The target is a STAS domain-containing protein from Streptomyces.

Target sequence: MTERPESSVSTRHDTAADLSVTHRGPVPVVAAAGSLDADNVDELQTALADACASGAAADPSAPFGPRVRTVLDLSGLHFADSSVLHVLLESQRQHRATGKQLVVCGPFRPVVHRLFDVTGTAEFFDLSEDLETALSAAR

Starting nanobody, numbered sequentially along the chain: QVQLQESGGGLVQPGGSLRLSCAASGSITDNHIVGWYRQAPGKQREPVAISLDESATGYAEPVKGRFTISRDNAQNKVYLQMNSLKPEDTAVYYCWLYDLDTEERSWGQGTQVTVSS

Folding the sequences together gives this model.
Amino acid sequence: MTERPESSVSTRHDTAADLSVTHRGPVPVVAAAGSLDADNVDELQTALADACASGAAADPSAPFGPRVRTVLDLSGLHFADSSVLHVLLESQRQHRATGKQLVVCGPFRPVVHRLFDVTGTAEFFDLSEDLETALSAAR
Amino acid sequence: QVQLQESGGGLVQPGGSLRLSCAASGSITDNHIVGWYRQAPGKQREPVAISLDESATGYAEPVKGRFTISRDNAQNKVYLQMNSLKPEDTAVYYCWLYDLDTEERSWGQGTQVTVSS
Repeated sequence: MTERPESSVSTRHDTAADLSVTHRGPVPVVAAAGSLDADNVDELQTALADACASGAAADPSAPFGPRVRTVLDLSGLHFADSSVLHVLLESQRQHRATGKQLVVCGPFRPVVHRLFDVTGTAEFFDLSEDLETALSAAR
Repeated sequence: QVQLQESGGGLVQPGGSLRLSCAASGSITDNHIVGWYRQAPGKQREPVAISLDESATGYAEPVKGRFTISRDNAQNKVYLQMNSLKPEDTAVYYCWLYDLDTEERSWGQGTQVTVSS
């Protein structure tokens, strides 16, 4: 017999964020859905660091072609707080240190778009309106 | 209610360096985003650099590689080291702070930087 307090209710805690990693050709795509905050954002940081390390090396013989990139797809996020900004800046720094680019794409839900706006951080990132634009070679 | 006061501006020749300081009247913590904006005559205020904490920083493209933001939370100071200055960097430079808990932004009074040959 299980003793349980008569007022206990189980909650589903593991669905706060859902991360997946796929590839579009040589481009790693990290997709995040649900909610990101300080409790789970380290998983995102790990996924982006792994994508940066395992992606194709920058090709110095092709300096005018599109950069080697990782795409972070935030179109599935319903909530994000400032802890996401820390991960984005650190991941951007790591990518740039190896000649790579982090591109962050929407479409952003209003609360996510507002996070970039009110904190004044939008201009510090490479933001794209959607995944197809982020994957474009036109850079 | 954090009040901010910049110092360290002045006249410098192209290629020179300046270090701006910003003193806060209250505590700077990891719940504060701090940064620098600038405004040239006849132009809109534009972002320069941002610091989310002592290690997480970002820069606008025109200054990347030349400017470095730093902060000293223990002394309630924010700095902007500006190297390889160009005439295009001439502006009033403003320190700012965004408090993540109160959602309030504070601005300094500004310090003039003039880069002239």

All structures and changes in binding described here are computed, not measured.

## Round 1: positions 98 and 103

The binder's CDR3 loop takes asparagine in place of Tyr98 and tyrosine in place of Glu103. Tyr98 only grazes target Val118, and Glu103 has no lasting contact. The variant is a better predicted binder, and both swaps are kept.

Asn98 hydrogen-bonds to the backbone of target Val118 and Thr119, while Tyr103 rests against Val118. Binder Tyr37, Tyr59 and Arg105 gain hydrogen bonds to target Glu123, Arg96 and Asp117 respectively, and binder Leu100 leaves target Ser82. The added bonds probably help, though this round cannot separate the swaps.

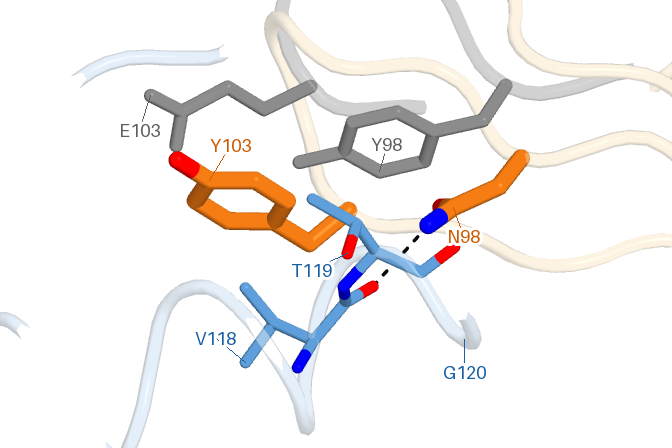
Asparagine in place of Tyr98 and tyrosine in place of Glu103, with old side chains gray, new ones orange and target Val118, Thr119 and Gly120 blue. In every panel, a dashed line is a polar contact in that particular model; the text counts only contacts that most of the models share.

## Round 2: position 98

Leucine goes in place of binder Asn98, which bonds to the backbone of target Val118 and Thr119. The modelled interaction gets weaker, so asparagine stays.

Leucine lies against target Thr119, but its side chain cannot hydrogen-bond, which likely explains the loss. The bonds from binder Tyr37 and Arg105 also disappear.

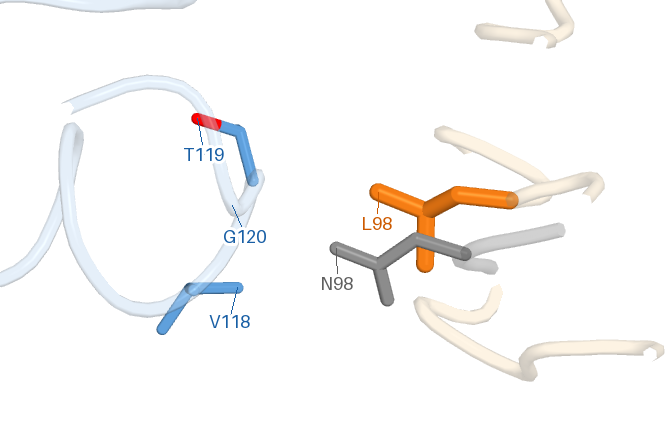
Leucine in place of Asn98, beside target Val118, Thr119 and Gly120.

## Round 3: positions 98 and 101

Leucine in place of the binder's backbone-binding Asn98 now comes with glutamate in place of Asp101, which has no stable target contact. The pair is expected to reduce affinity and is dropped.

Leu98 touches target Val118 and Thr119, binder Trp96 reaches Thr119, and Glu101 finds no partner. Extra packing apparently cannot replace the asparagine's hydrogen bonds.

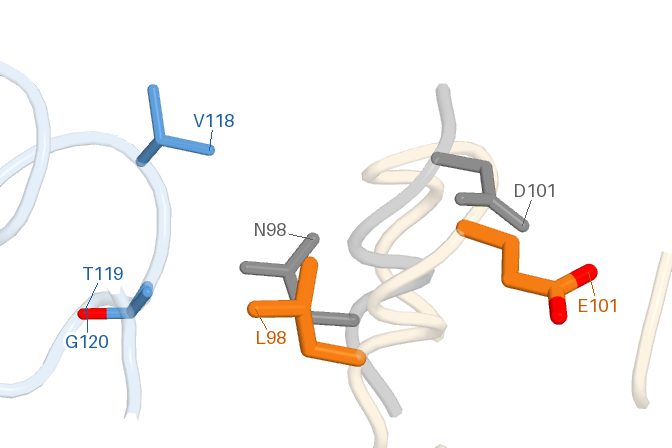
Leucine in place of Asn98 and glutamate in place of Asp101, with target Val118, Thr119 and Gly120.

## Round 4: positions 53, 56 and 104

The binder takes glycine in place of Asp53 and serine in place of Ala56 in CDR2, plus valine in place of Glu104 in CDR3. Asp53 hydrogen-bonds to target His86, Ala56 leans on that histidine, and Glu104 makes no consistent contact. The modelled interaction gets stronger, and all three swaps carry forward.

Ser56 both touches and hydrogen-bonds to His86, while Gly53 only brushes it and Val104 stays unengaged. Serine may be a better-placed partner for the histidine, but no single swap can be credited.

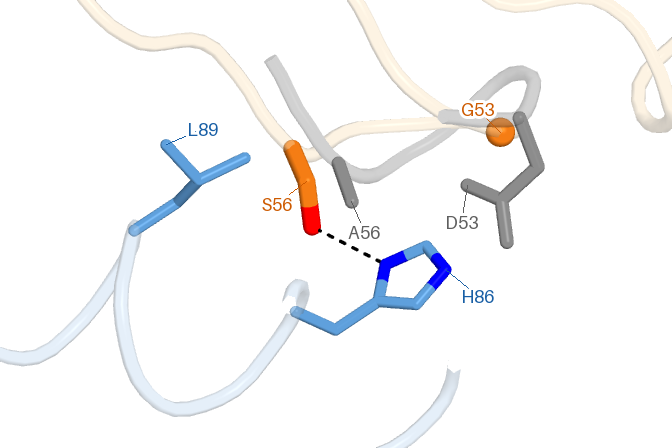
Serine in place of Ala56 and glycine in place of Asp53, near target His86 and Leu89.

## Round 5: positions 33 and 98

Valine goes in place of Ile33 in the binder's CDR1, and tyrosine in place of Asn98. Ile33 sits against target Thr119, and Asn98 bonds to the backbone there and at Val118. This is a much poorer predicted binder than the best design so far.

The shorter Val33 hardly reaches Thr119, Tyr98 offers packing without the backbone bonds, and binder Tyr37 loses target Glu123 and Phe124. Loosening two holds on the same threonine may explain the size of the drop.

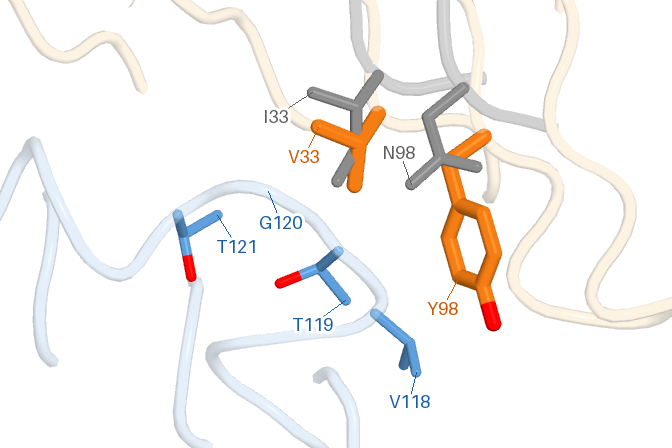
Tyrosine in place of Asn98 and valine in place of Ile33, with target Val118 through Thr121.

## Round 6: position 105

This round puts tyrosine in place of binder Arg105, a CDR3 residue that hydrogen-bonds to the backbone of target Asp117. Predicted affinity falls, and arginine is retained.

Tyr105 bonds to the backbone of target Gly120 instead, and binder Tyr37 comes off target Phe124. Asp117 lies near the end of a helix, where exposed carbonyls plausibly favor a flexible, positively charged donor.

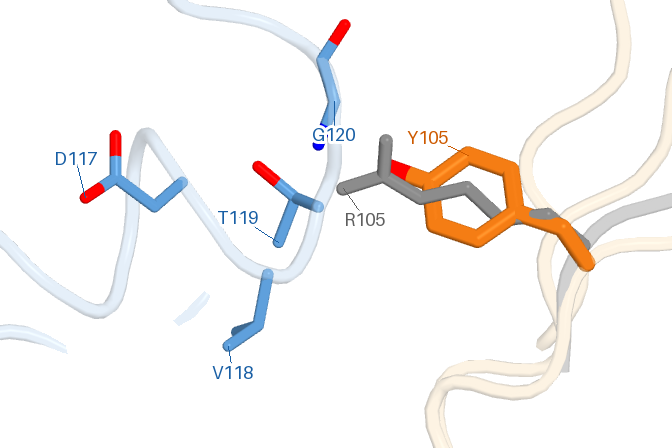
Tyrosine in place of Arg105, alongside target Asp117 through Gly120.

## Round 7: positions 52, 59 and 98

The binder receives valine in place of Leu52, histidine in place of Tyr59 and aspartate in place of Asn98. In CDR2, Leu52 covers target Leu85, His86 and Leu89, and Tyr59 bonds through its backbone to target Arg96; Asn98 holds the target backbone. The modelled interaction gets far weaker, and the swaps are discarded.

The variant cannot be placed reliably on the target, so its contacts are unknown. Valine's shorter reach and aspartate's inability to donate side-chain hydrogen bonds are possible causes.

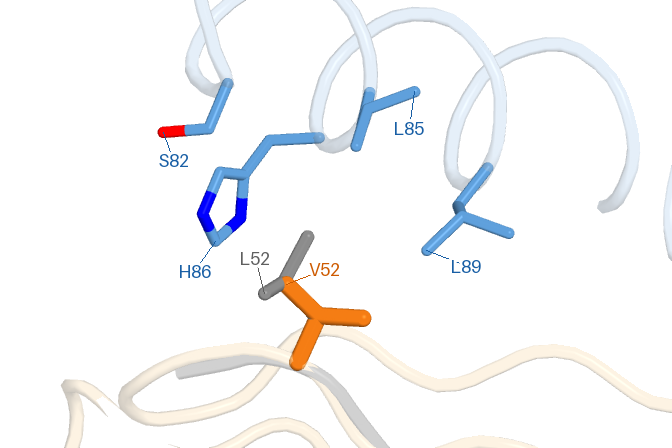
Valine in place of Leu52, with the variant laid onto the earlier design's pose beside target Ser82, Leu85, His86 and Leu89.

## Round 8: positions 57 and 103

Isoleucine goes in place of binder Thr57, which skims target Leu89 from CDR2, and glutamate in place of Tyr103, which rests on target Val118. Predicted binding is about the same, and neither swap is adopted.

Ile57 remains peripheral, while Glu103 keeps the Val118 contact and forms a salt bridge with target Arg114. An aromatic ring thus seems dispensable at 103, which points to Asn98 as the likelier source of the gain in round 1.

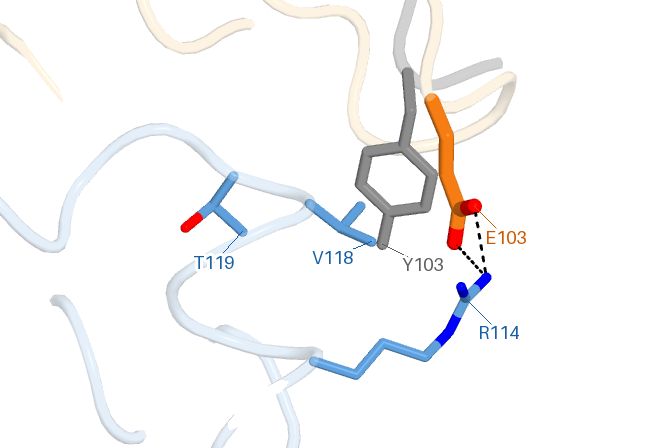
Glutamate in place of Tyr103, with target Arg114, Val118 and Thr119.

## Round 9: positions 56 and 103

The binder swaps are aspartate in place of Ser56, a hydrogen-bond partner of target His86, and phenylalanine in place of Tyr103, which contacts target Val118. Together they give a poorer predicted binder and are set aside.

Asp56 keeps the His86 bond and reaches target Leu89, but brings its negative charge near target Glu90. Phe103 lies on target Val118 and Thr119, and binder Tyr37 shifts its bond from target Glu123 to the Gly120 backbone. Charge repulsion is a plausible cause, although neither swap is tested alone.

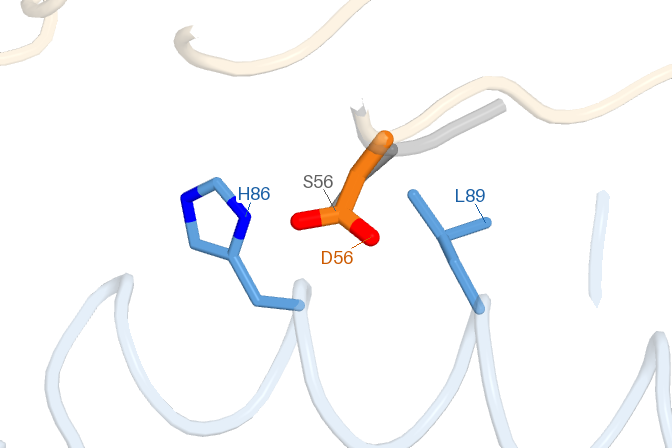
Aspartate in place of Ser56, next to target His86 and Leu89.

## Round 10: position 58

Proline goes in place of binder Gly58, a CDR2 residue in faint contact with target Leu89 and Phe124. The swap is expected to reduce affinity sharply, so glycine remains.

Pro58 presses on both residues, but binder Ser56 loses target His86 and binder Tyr59 loses its bond to target Arg96. The rigid ring probably distorts or displaces the backbone on either side.

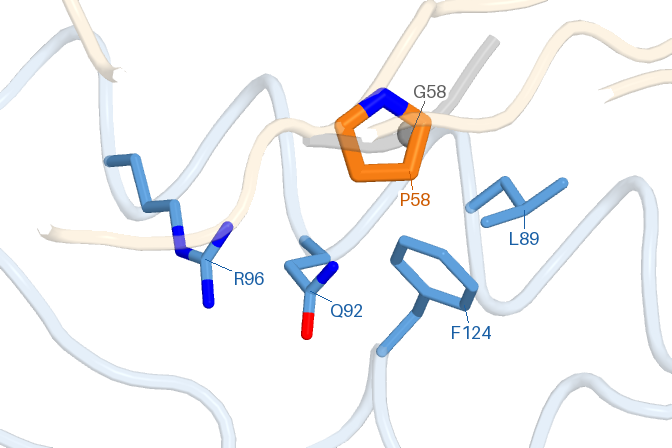
Proline in place of Gly58, among target Leu89, Gln92, Arg96 and Phe124.

## Round 11: position 57

The binder takes leucine in place of Thr57, which scarcely meets target Leu89. The modelled interaction is essentially unchanged, and threonine stays.

Leucine makes as little contact as threonine or isoleucine, suggesting that this side chain contributes little to the interface.

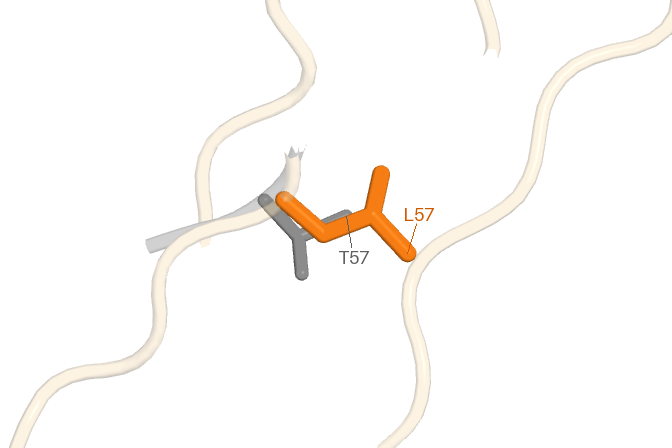
Leucine in place of Thr57, with no target residue close enough to be drawn.

## Round 12: positions 96 and 105

Leucine in place of binder Trp96 accompanies isoleucine in place of Arg105, both in CDR3. Trp96 lies against target Gly120, and Arg105 bonds to the backbone of target Asp117. The result is a poorer predicted binder than the best design so far.

Leu96 has no persistent contact and Ile105 only grazes target Val118, although binder Tyr37 gains a bond to the Gly120 backbone. Both the lost ring and the lost donor may matter.

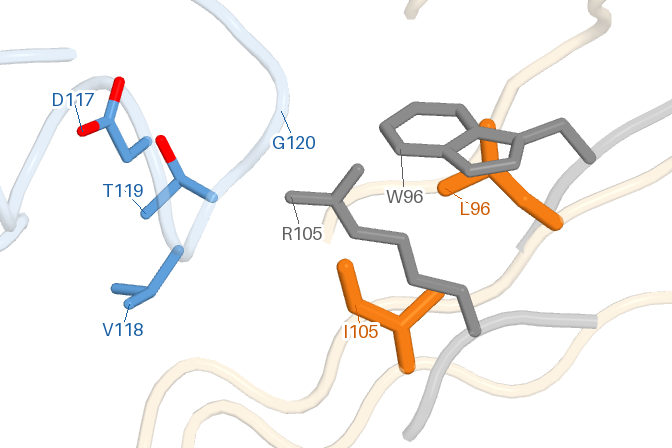
Isoleucine in place of Arg105 and leucine in place of Trp96, with target Asp117 through Gly120.

## Round 13: positions 33, 57 and 105

The binder gets glycine in place of Ile33, isoleucine in place of Thr57 and asparagine in place of Arg105. On the target, Ile33 contacts Thr119, Thr57 brushes Leu89 and Arg105 bonds to the Asp117 backbone. Expected affinity drops steeply, and nothing is kept.

Gly33 loses Thr119, Asn105 hardly reaches target Val118, and Ile57 stays marginal. Binder Tyr37 and Tyr59 also lose their hydrogen bonds. Since position 57 appears tolerant, the other two swaps are the likelier causes.

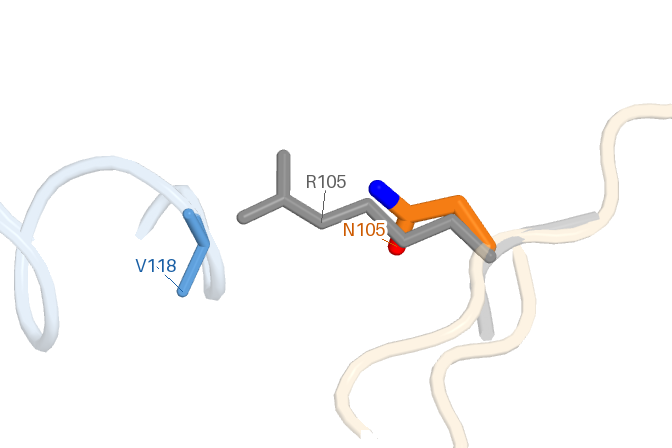
Asparagine in place of Arg105 near target Val118, with the old binder laid onto the new pose.

## Round 14: positions 33 and 50

Methionine goes in place of binder Ile33, which touches target Thr119, and proline in place of Ile50, which sits on target Leu89 and Phe124. The modelled interaction becomes much weaker, so both isoleucines stay.

No dependable binding geometry emerges, so contacts cannot explain the result. Proline may disrupt the strand leading into CDR2, but methionine could also contribute.

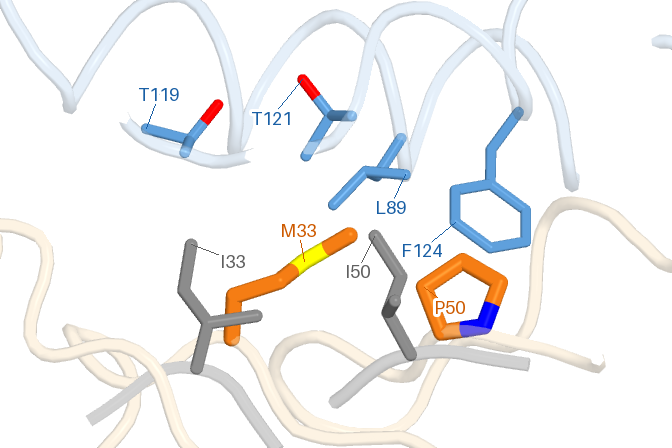
Proline in place of Ile50 and methionine in place of Ile33, with target Leu89, Thr119, Thr121 and Phe124.

## Round 15: position 100

The binder's CDR3 takes methionine in place of Leu100, which rests on target Thr119 in the best design so far. The swap is expected to enhance affinity and is kept.

Met100 touches the same threonine, so the contacts offer no clear explanation. Its unbranched, flexible side chain may simply fit more comfortably.

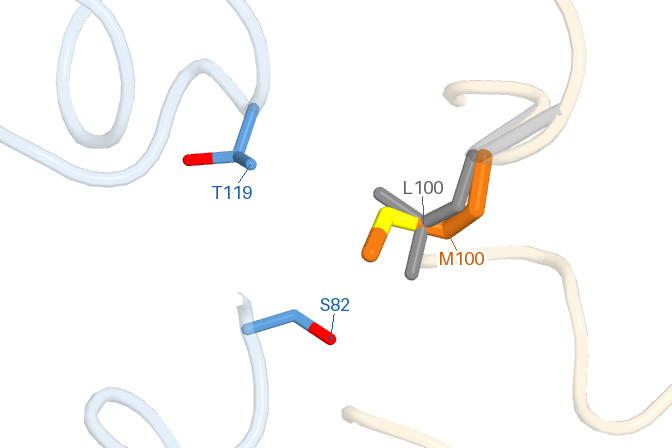
Methionine in place of Leu100, with target Ser82 and Thr119.

## What the predictions favor

The best design overall combines the swaps from rounds 1, 4 and 15: QVQLQESGGGLVQPGGSLRLSCAASGSITDNHIVGWYRQAPGKQREPVAISLGESSTGYAEPVKGRFTISRDNAQNKVYLQMNSLKPEDTAVYYCWLNDMDTYVRSWGQGTQVTVSS

It is a far better predicted binder than the starting nanobody, with moderate confidence in the modelled interface.

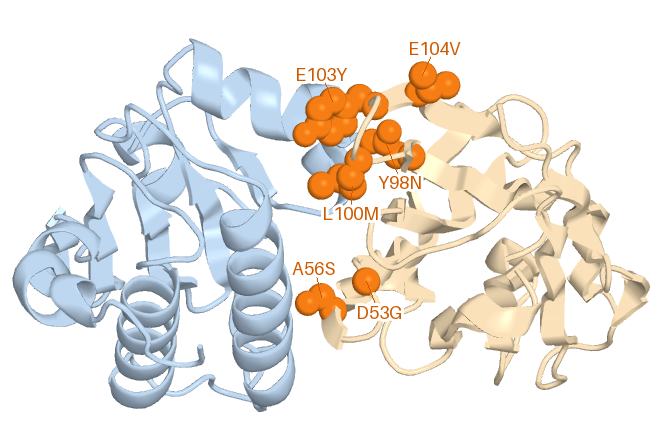
The whole final complex, with the target pale blue, the binder pale orange and side chains that differ from the start as orange spheres.

At the target's helix end, from Asp117 to Gly120, the predictions favor side chains that hydrogen-bond to the backbone: asparagine at binder position 98 and arginine at 105. Binder Ile33, Trp96 and Met100 supply the surrounding packing.

The target surface formed by Leu85, Leu89 and Phe124 is met by nonpolar binder residues Pro47, Ile50 and Leu52. Around it, binder Ser56 bonds to target His86 and framework Tyr37 to target Glu123. Binder Glu61 forms salt bridges with target Arg67 and Arg96, and binder Tyr59 and Lys64 also hold Arg96.

Binder position 57 looks tolerant, and 103 appears to accept tyrosine or glutamate. The predictions disfavor leucine at 98, tyrosine at 105 and especially proline at 58, even though each makes contacts of its own. On the weaker evidence of combined swaps, they also argue against smaller side chains at 33, 52 and 96, proline at 50, other replacements at 98 and 105, and a negative charge at 56 near target Glu90.